Researcher: The target is a CbrC family protein from Streptomycetaceae.

Its sequence is: MSAALPSFRYHPEPVASGSVRESAEACACCERSTGWIYTATFYTAQDVNGQFCPWCIADGSAAERFEGEFTDSYGLDGVSEETLEHVTRRTPGFHAWQDPHWLVHCNDAAAFIGEVGYTELAAHPDALDQLRTDLRIGGWHDASRLENFLTHLAQGASAMLFRCTVCGTHLAYADAS

The starting minibinder is: MKQFMFYVLLEGEGIMRVLIEAKDSEEAEEKLEKVKKMLEDAGIDYEILTFKEARKLRHVFRLLEMVRVN

Predicted starting complex, target first:
């Protein structure tokens, strides 16, 4: 029986999201076989052989030892330096088609929930409406093309669903190949 | 294949992030040299940053879209 997984304020369900999975592989940082391995991206200039366990992510030792970040800081303007450090160096990243980026709300980083399709996204009308607005601003001017894109999420494009850590509203961005 | 990330400060533009797919560090550096040559051929002054430097400079320079090198 392995120890309970660390808690991640900005990524509360890393197993459900697919970023962490069961594995007997030894952690590239602490060299222990903890039973769990992080499978998503780690940005570094160093040659890392293997993958990290979630404990070496949570305590910041993997990012410190290998001089890297789990999430690109693009779009994290306006949060405190402490939040930026936590999201990029002590929070598991996630799998994405394009480069993943972290959403911000209420002057804090939002919590990443998971990659979802239209059915799951539509259960969160706040996130769906916000995504429509962002896509219109980003160049989706034809309403019927926009709605067709949204209803086909999970068929070549996905929504990355977040929840605000302060007010609880849901947010999303679209990730397309 | 492995991914290697480099931060490149481009004079007048901002910080470009270069994500290189390579089997090891030697191949990653070879591909980075090709990126450097492309910048030099375009007449763009640049500086390779450490992650620490890039983090400090993000408050001064904007982050550009990531460039992928396969």
């Amino acid at each position: 029986m392995s120890a309970a997984l660390p808690s991640f304020r900005y990524h509360p369900e890393p197993v459900a999201s697919g970023s962490v999975r069961e594995s007997a592989e030894a952690c590239a940082c602490c060299e222990r076989s903890t039973g769990w391995i992080y499978t998503a991206t780690f940005y570094t200039a160093q040659d890392v052989n293997g993958q990290f366990c979630p404990w070496c992510i949570a305590d910041g030792s993997a990012a410190e030892r290998f001089e890297g970040e789990f999430t690109d800081s693009y779009g994290l303007d306006g949060v405190s330096e402490e939040t930026l450090e936590h999201v990029t160096r002590r929070t598991p990243g996630f799998h994405a088609w394009q480069d993943p980026h972290w959403l911000v709300h209420c002057n804090d980083a939002a919590a990443f929930i998971g990659e979802v399709g239209y059915t799951e996204l539509a259960a969160h009308p706040d996130a769906l409406d916000q995504l429509r607005t962002d896509l219109r601003i980003g160049g989706w001017h034809d309403a019927s093309r926009l709605e067709n894109f949204l209803t086909h999420l999970a068929q070549g494009a996905s929504a990355m669903l977040f929840r605000c850590t302060v007010c609880g509203t849901h947010l999303a961005y679209a990730d397309a190949s | 294949m492995k991914q290697f990330m480099f931060y490149v400060l481009l004079e007048g533009e901002g910080i470009m992030r270069v994500l290189i797919e390579a089997k090891d560090s030697e191949e990653a550096e070879e591909k980075l040299e090709k990126v450097k040559k492309m910048l030099e051929d375009a007449g763009i002054d640049y500086e390779i940053l450490t992650f620490k430097e890039a983090r400090k400079l993000r408050h001064v320079f904007r982050l550009l879209e990531m460039v992928r090198v396969n």

All structures and binding outcomes here are predictions, with no measurements behind them.

The first design makes R17Y, R55G and R58L in the binder. The original arginines form salt bridges with target Asp72, Glu85 and Asp77, respectively, and Arg58 also hydrogen-bonds to target Ser73. What happens?

Modeller: Computed binding goes down sharply, and no reliable pose emerges. Removing positive charges that face an acidic surface is a likely cause, though the substitutions cannot be judged separately. The starting sequence remains the template, the best design so far, on which the next is built.

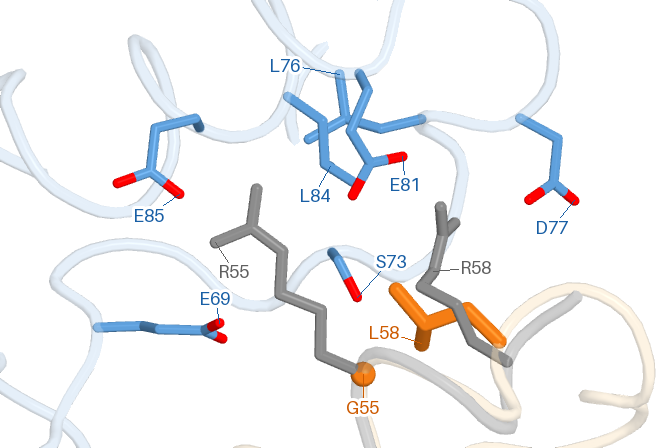
R58L and R55G are overlaid on the template's pose, with old side chains gray, new ones orange, and target residues, including Ser73, Asp77 and Glu85, blue. These views use one predicted model apiece and draw its polar contacts as dashes; the text counts only contacts that most of the models share.

Researcher: What about D24E? Binder Asp24 sits in a loop and only grazes target Asp47.

Modeller: Predicted affinity increases, and this becomes the template. Glu24 also only grazes Asp47, so its own contacts do not explain the gain. Elsewhere, binder Arg55 now rests against target Arg89, and binder Arg58 gains a salt bridge to target Glu85 while losing a hydrogen bond to Ser73. Binder Phe51 leaves target Tyr43.

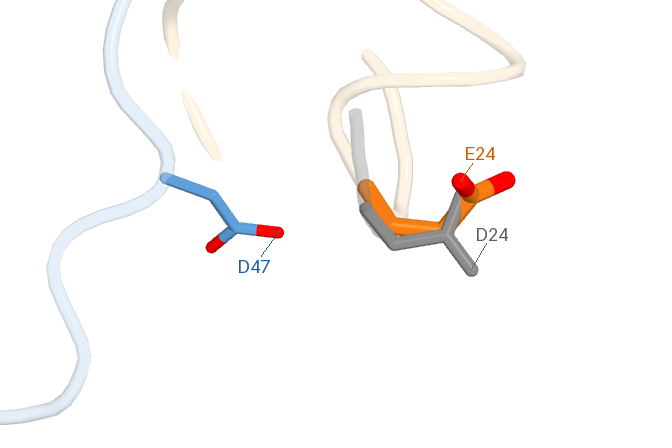
D24E is shown beside target Asp47.

Researcher: Next come K2I, R17G and R58V. Binder Lys2 pairs with target Asp47 and hydrogen-bonds to Asn49, Arg17 pairs with target Asp72, and Arg58 now bridges target Glu69 and Glu85.

Modeller: Predicted affinity decreases greatly, leaving the binder without a dependable placement. None of the new residues carries a charge, so the lost salt bridges probably matter.

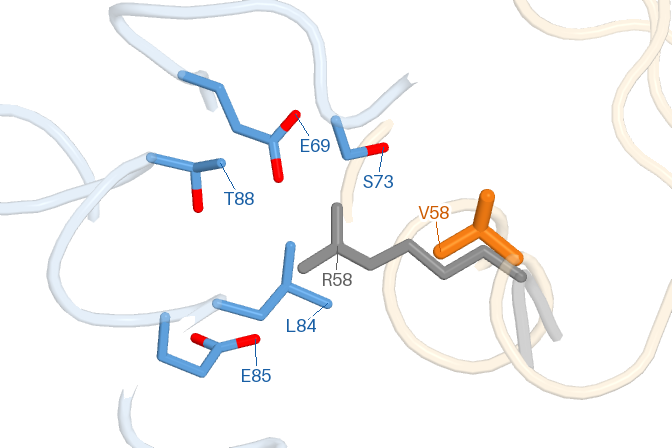
R58V is laid onto the template's pose near target Glu69, Leu84 and Glu85.

Researcher: And K2E, F6M and K52E? On the binder's first strand, Lys2 meets target Asp47 and Phe6 lies against target Ala45. Lys52, in its second helix, just brushes target Glu67.

Modeller: Computed binding goes far down, and the complex is too uncertain to read contacts from. Turning lysines into glutamates plausibly makes the binder repel the target's carboxylates.

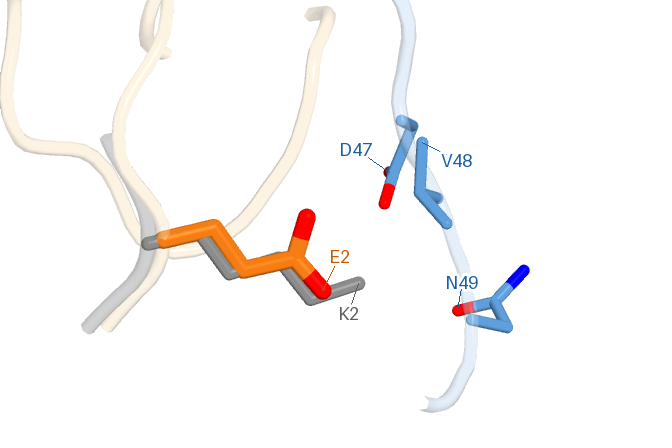
K2E is overlaid on the template's pose beside target Asp47, Val48 and Asn49.

Researcher: How do F4W, F51D and R68Y fare? Binder Phe4 lies against target Gln46 and Asp47, Phe51 covers the target loop from Glu67 to Glu69, and Arg68 pairs with target Asp99.

Modeller: There is a large decrease in predicted affinity, with no trustworthy pose. Asp51 would bring negative charge to an acidic loop, Tyr68 cannot form a salt bridge, and Trp4 adds bulk. Any of these could contribute.

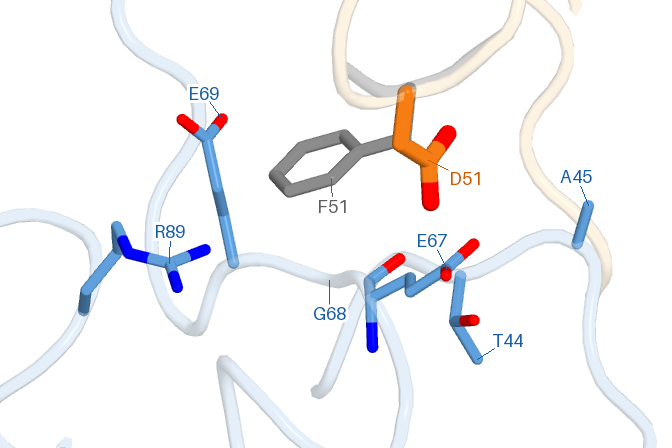
F51D is placed on the template's pose near target Glu67, Gly68 and Glu69.

Researcher: What does R58M do alone? Besides its salt bridges, this arginine in the binder's second helix leans on target Ser73 and Leu84.

Modeller: Computed binding goes down. Met58 scarcely reaches target Glu69 and Ser73, and binder Arg17 and Leu63 both lose their packing against target Tyr74. New contacts appear, such as binder His59 against target Glu81, but apparently do not compensate. Methionine is long and flexible but neutral, which suggests that arginine's charged tip matters here.

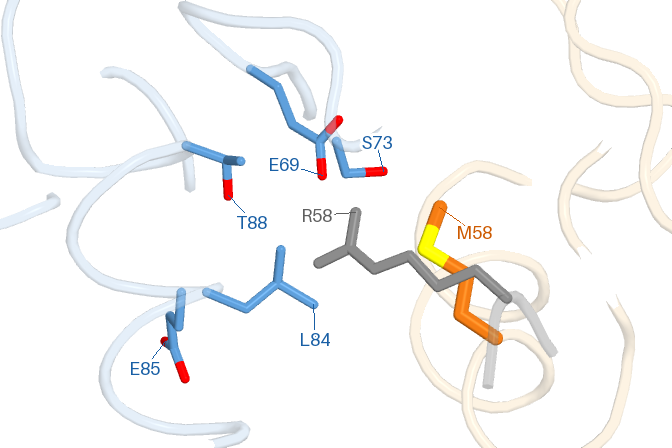
R58M is shown with target Glu69, Ser73, Leu84 and Glu85.

Researcher: Take K2R, M5G and R17H. Binder Lys2 and Arg17 pair with target Asp47 and Asp72. Binder Met5 nestles against target Tyr43 and Thr44, with a backbone-to-backbone hydrogen bond to the latter.

Modeller: Predicted affinity decreases steeply, and the binder's position is unresolved. Arg2 keeps its charge, but histidine is mostly neutral. Glycine removes the side-chain packing and may loosen the strand that pairs with the target's backbone.

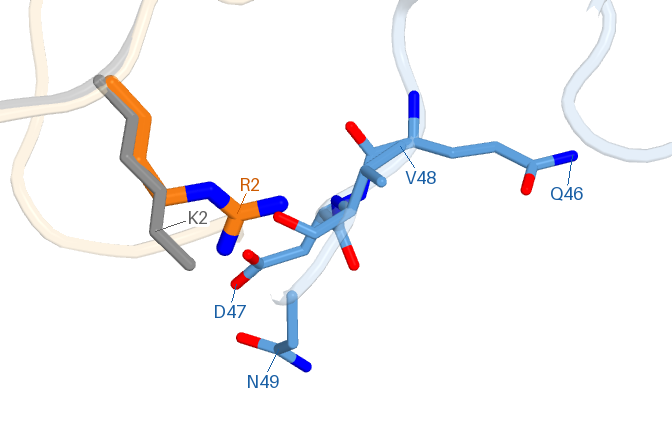
K2R is superimposed on the template's pose near target Asp47 and Asn49.

Researcher: What about M5Q, R17I and F51Y? Binder Met5 touches target Tyr43 and Thr44, Arg17 touches target Asp72 and Tyr74, and Phe51 covers the loop around target Gly68.

Modeller: Together they send computed binding far down, without a convincing pose. Gln5 puts a polar group at a packing site, and Ile17 cannot pair with an aspartate. The effect of Tyr51 cannot be separated from theirs.

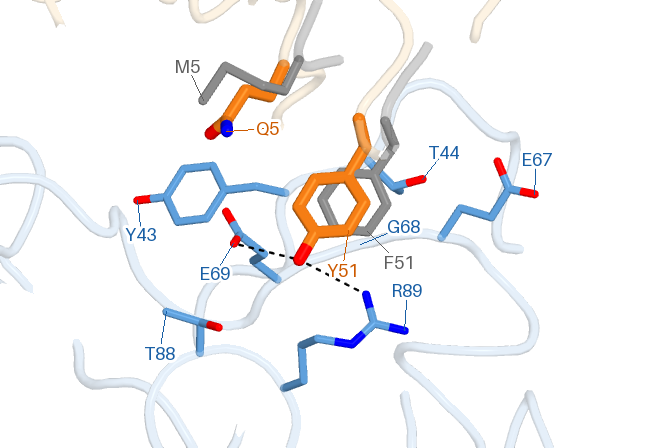
F51Y and M5Q are shown with target Tyr43, Thr44, Glu69 and Arg89.

Researcher: And K2F by itself? It replaces the binder lysine that engages target Asp47 and Asn49.

Modeller: That substitution is enough for a large decrease in predicted affinity, and no pose can be trusted. Phenylalanine offers neither the salt bridge nor the side-chain hydrogen bond. Lys2 therefore looks like an anchor, and its loss may have contributed in the earlier combinations.

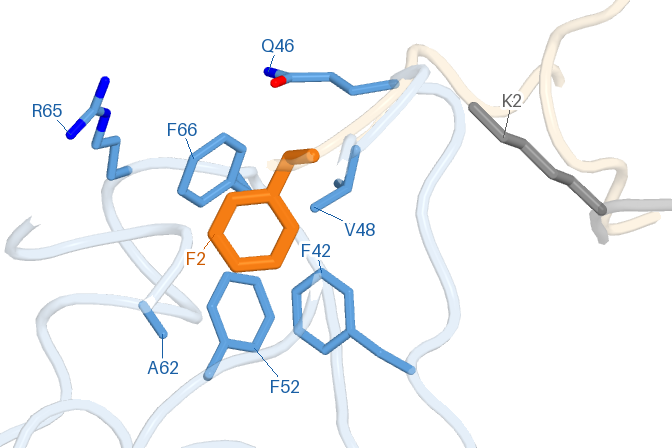
K2F is overlaid on the template's pose among target Phe42, Gln46, Val48 and Phe66.

Researcher: Next are F51L, R58K and M66K. Binder Phe51 covers target Glu67 to Glu69, Arg58 bridges target Glu69 and Glu85, and Met66, in a loop, rests on target Asp72 and Asp99.

Modeller: Computed binding goes down a long way. Leu51 retains target Gly68 and Glu69 but loses Glu67. Lys58 hydrogen-bonds to the backbone of target Ser73 and touches Tyr74 and Leu84, without the former salt bridges. Lys66 does gain a bridge to target Asp99, but the losses seem to outweigh it. Keeping a charge need not preserve its partners.

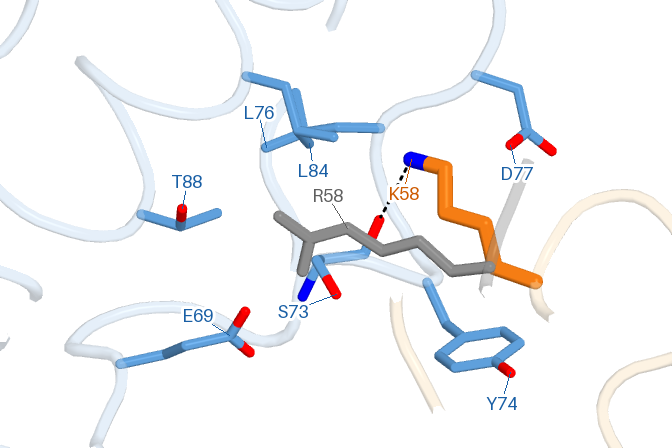
R58K is shown with target Glu69, Ser73, Tyr74 and Leu84.

Researcher: What follows from M5R, E24N and M66K? Binder Met5 lies against target Tyr43 and Thr44, Glu24 skims target Asp47, and Met66 contacts target Asp72 and Asp99.

Modeller: Predicted affinity decreases markedly, with no well-defined complex. Extra positive charge is evidently not enough, even against this acidic surface. Arginine may fit poorly where Met5 packs, though this design does not isolate that.

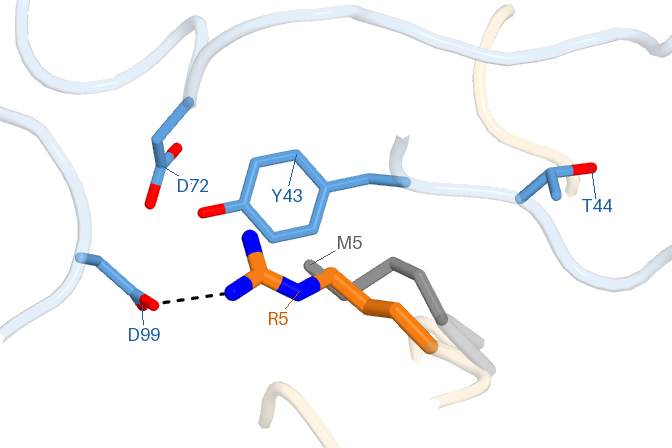
M5R is shown near target Tyr43, Thr44, Asp72 and Asp99.

Researcher: How about L19I? Leu19, on the binder's second strand, sits against target Tyr43.

Modeller: Computed binding goes down. Ile19 still meets Tyr43, but binder Met5 loses its packing with target Thr44. Among other shifts, binder Arg58 trades its bridges to target Glu69 and Glu85 for one to Asp77. Isoleucine branches closer to the backbone, which may alter how the binder sits.

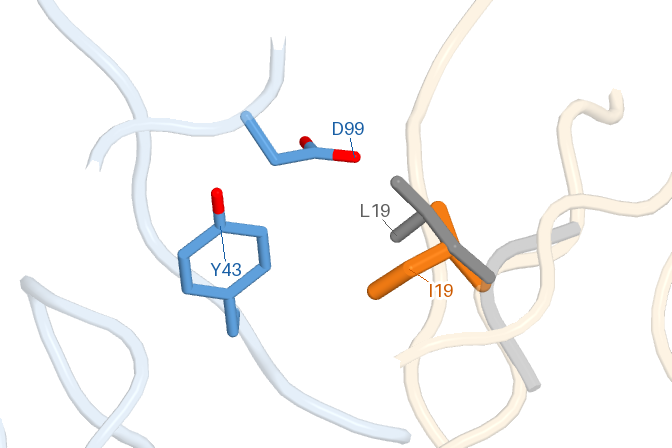
L19I is shown beside target Tyr43 and Asp99.

Researcher: Consider L19V, L63V and R68K. Binder Leu19 touches target Tyr43, Leu63 lies against target Ser73 and Tyr74, and Arg68 pairs with target Asp99.

Modeller: The decrease in predicted affinity is large, and the docking is uncertain. Each substitution keeps the chemical class but shortens the side chain, so reach may matter at one or more of these sites.

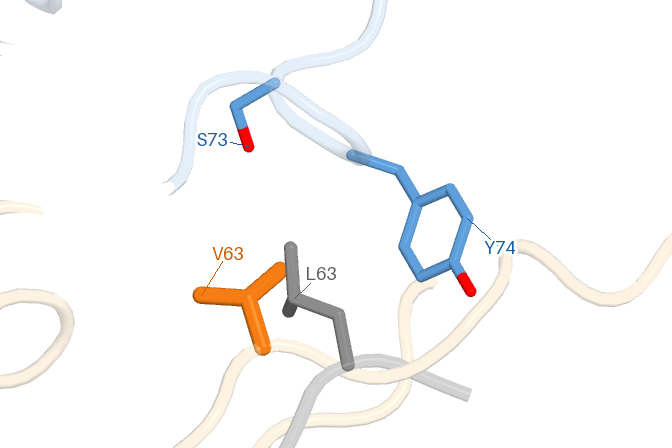
L63V is shown with target Ser73 and Tyr74.

Researcher: And K2N, F4S and R55F? Binder Lys2 engages target Asp47 and Asn49, and Phe4 covers target Gln46 and Asp47. Binder Arg55 pairs with target Glu85 while lying close to the like-charged Arg89.

Modeller: Computed binding goes down heavily, with no credible arrangement of the two chains. Losing Lys2 could account for much of that, given K2F, but serine also removes an aromatic surface and Phe55 gives up a charge.

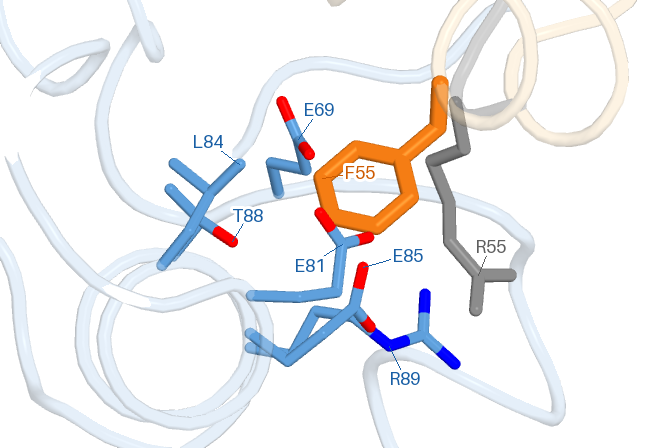
R55F is laid onto the template's pose near target Leu84, Glu85 and Arg89.

Researcher: What of S25D, L63F and M66K? Ser25, in the binder's first helix, makes a backbone hydrogen bond to target Asp47. Binder Leu63 meets target Ser73 and Tyr74, and Met66 meets target Asp72 and Asp99.

Modeller: Predicted affinity decreases sharply, and the new contacts cannot be assigned reliably. Asp25 might repel target Asp47, and Phe63 might crowd target Tyr74. M66K again appears in a losing design, but always with other substitutions.

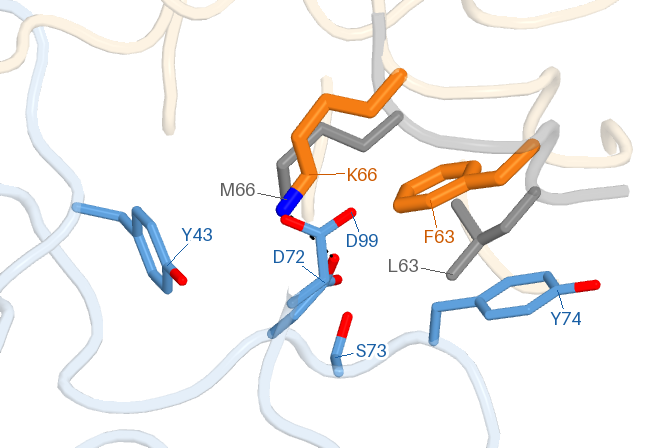
M66K and L63F are shown with target Asp72, Ser73, Tyr74 and Asp99.

Researcher: What does R55F do alone, replacing the binder arginine next to target Glu85 and Arg89?

Modeller: It takes computed binding down, though less than in combination with K2N and F4S. Phe55 settles against target Leu84, Glu85 and Arg89, but its salt bridge is gone, and binder Arg58 also loses its bridge to Glu85. Pairing with that glutamate seems worth more than relieving the repulsion from Arg89.

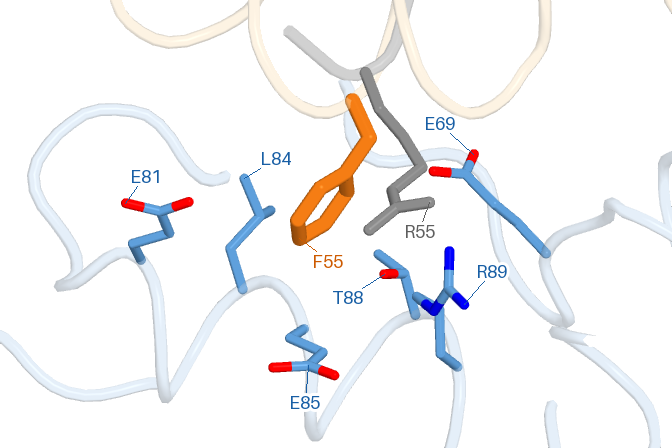
R55F is shown among target Leu84, Glu85, Thr88 and Arg89.

Researcher: Next come S25K, F51Y and F61V. Binder Ser25 has its backbone hydrogen bond to target Asp47, Phe51 covers target Glu67 to Glu69, and Phe61, in a binder loop, has no lasting target contact.

Modeller: Predicted affinity increases greatly, and all three join D24E in the template. Tyr51 keeps the packing and adds hydrogen bonds to target Glu69 and Arg89. Lys25 only brushes target Ala45 and Asp47, Val61 has no consistent contact, and binder Met66 leaves target Asp72. The tyrosine hydroxyl is the most visible explanation, but it is not isolated, and F51Y did not rescue the design with M5Q and R17I.

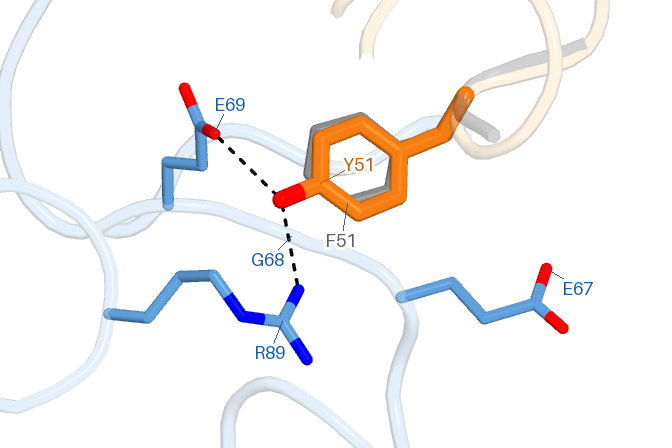
F51Y is shown with target Glu67, Gly68, Glu69 and Arg89.

Researcher: How do R17G, L19V and Y51L fare? Binder Arg17 pairs with target Asp72, Leu19 touches target Tyr43, and Tyr51 has the packing and hydrogen bonds just described.

Modeller: Computed binding goes far down. Gly17 has no stable target contact, while Val19 still reaches target Tyr43. Leu51 covers the same loop without the hydrogen bonds. The missing polar interactions probably outweigh gains elsewhere, such as a hydrogen bond from binder Tyr7 to target Glu69.

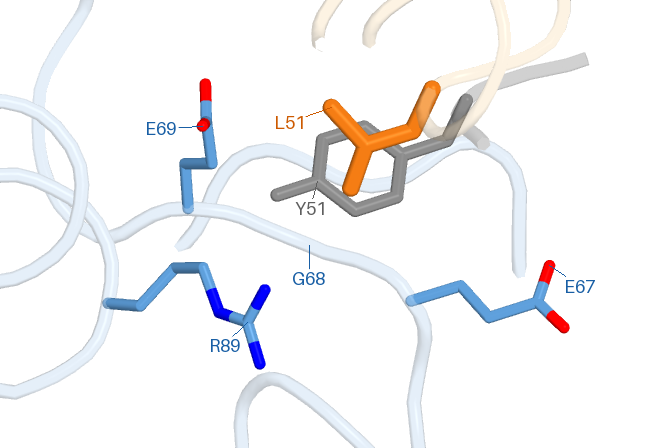
Y51L is shown against target Glu67, Gly68, Glu69 and Arg89.

Researcher: Which design is best overall?

Modeller: The one carrying D24E, S25K, F51Y and F61V. Its predicted affinity is far above that of the start, and its interface is modelled with confidence.

Its sequence is: MKQFMFYVLLEGEGIMRVLIEAKEKEEAEEKLEKVKKMLEDAGIDYEILTYKEARKLRHVVRLLEMVRVN

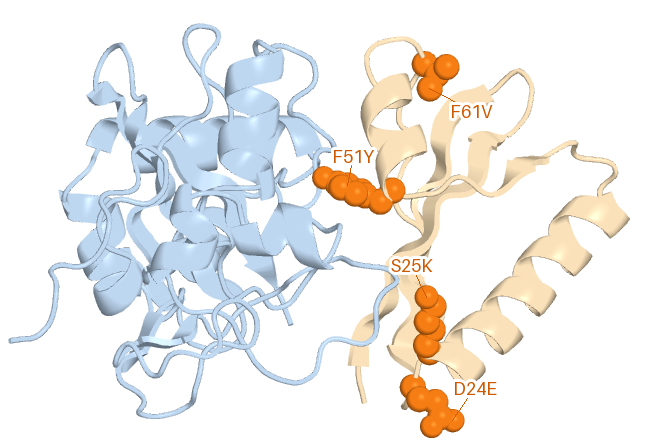
The final complex shows the target in pale blue and the binder in pale orange, with side chains that differ from the start as orange spheres.

Researcher: What does this target want from a binder?

Modeller: The predictions favor positive side chains placed at particular target carboxylates. Single substitutions support binder Lys2 at target Asp47, Arg55 at target Glu85, and Arg58 at target Glu69 and Glu85. Binder Arg17 and Arg68, facing target Asp72 and Asp99, also look useful, though that evidence comes from combined changes.

They also favor well-fitted nonpolar packing. Binder Phe4, Met5 and Phe6 lie along target Tyr43 to Asp47, with a backbone hydrogen bond at Thr44. Leucine is preferred to isoleucine at binder position 19, and binder Leu63 and Met66 rest on target Ser73 and Asp99. At binder position 51, the best design has tyrosine, which both packs and hydrogen-bonds.

The predictions argue against replacing the salt-bridging residues with nonpolar ones. More tentatively, they disfavor acidic side chains near target Asp47 or Glu67 to Glu69, shorter packing residues, and glycine or polar residues at binder position 5.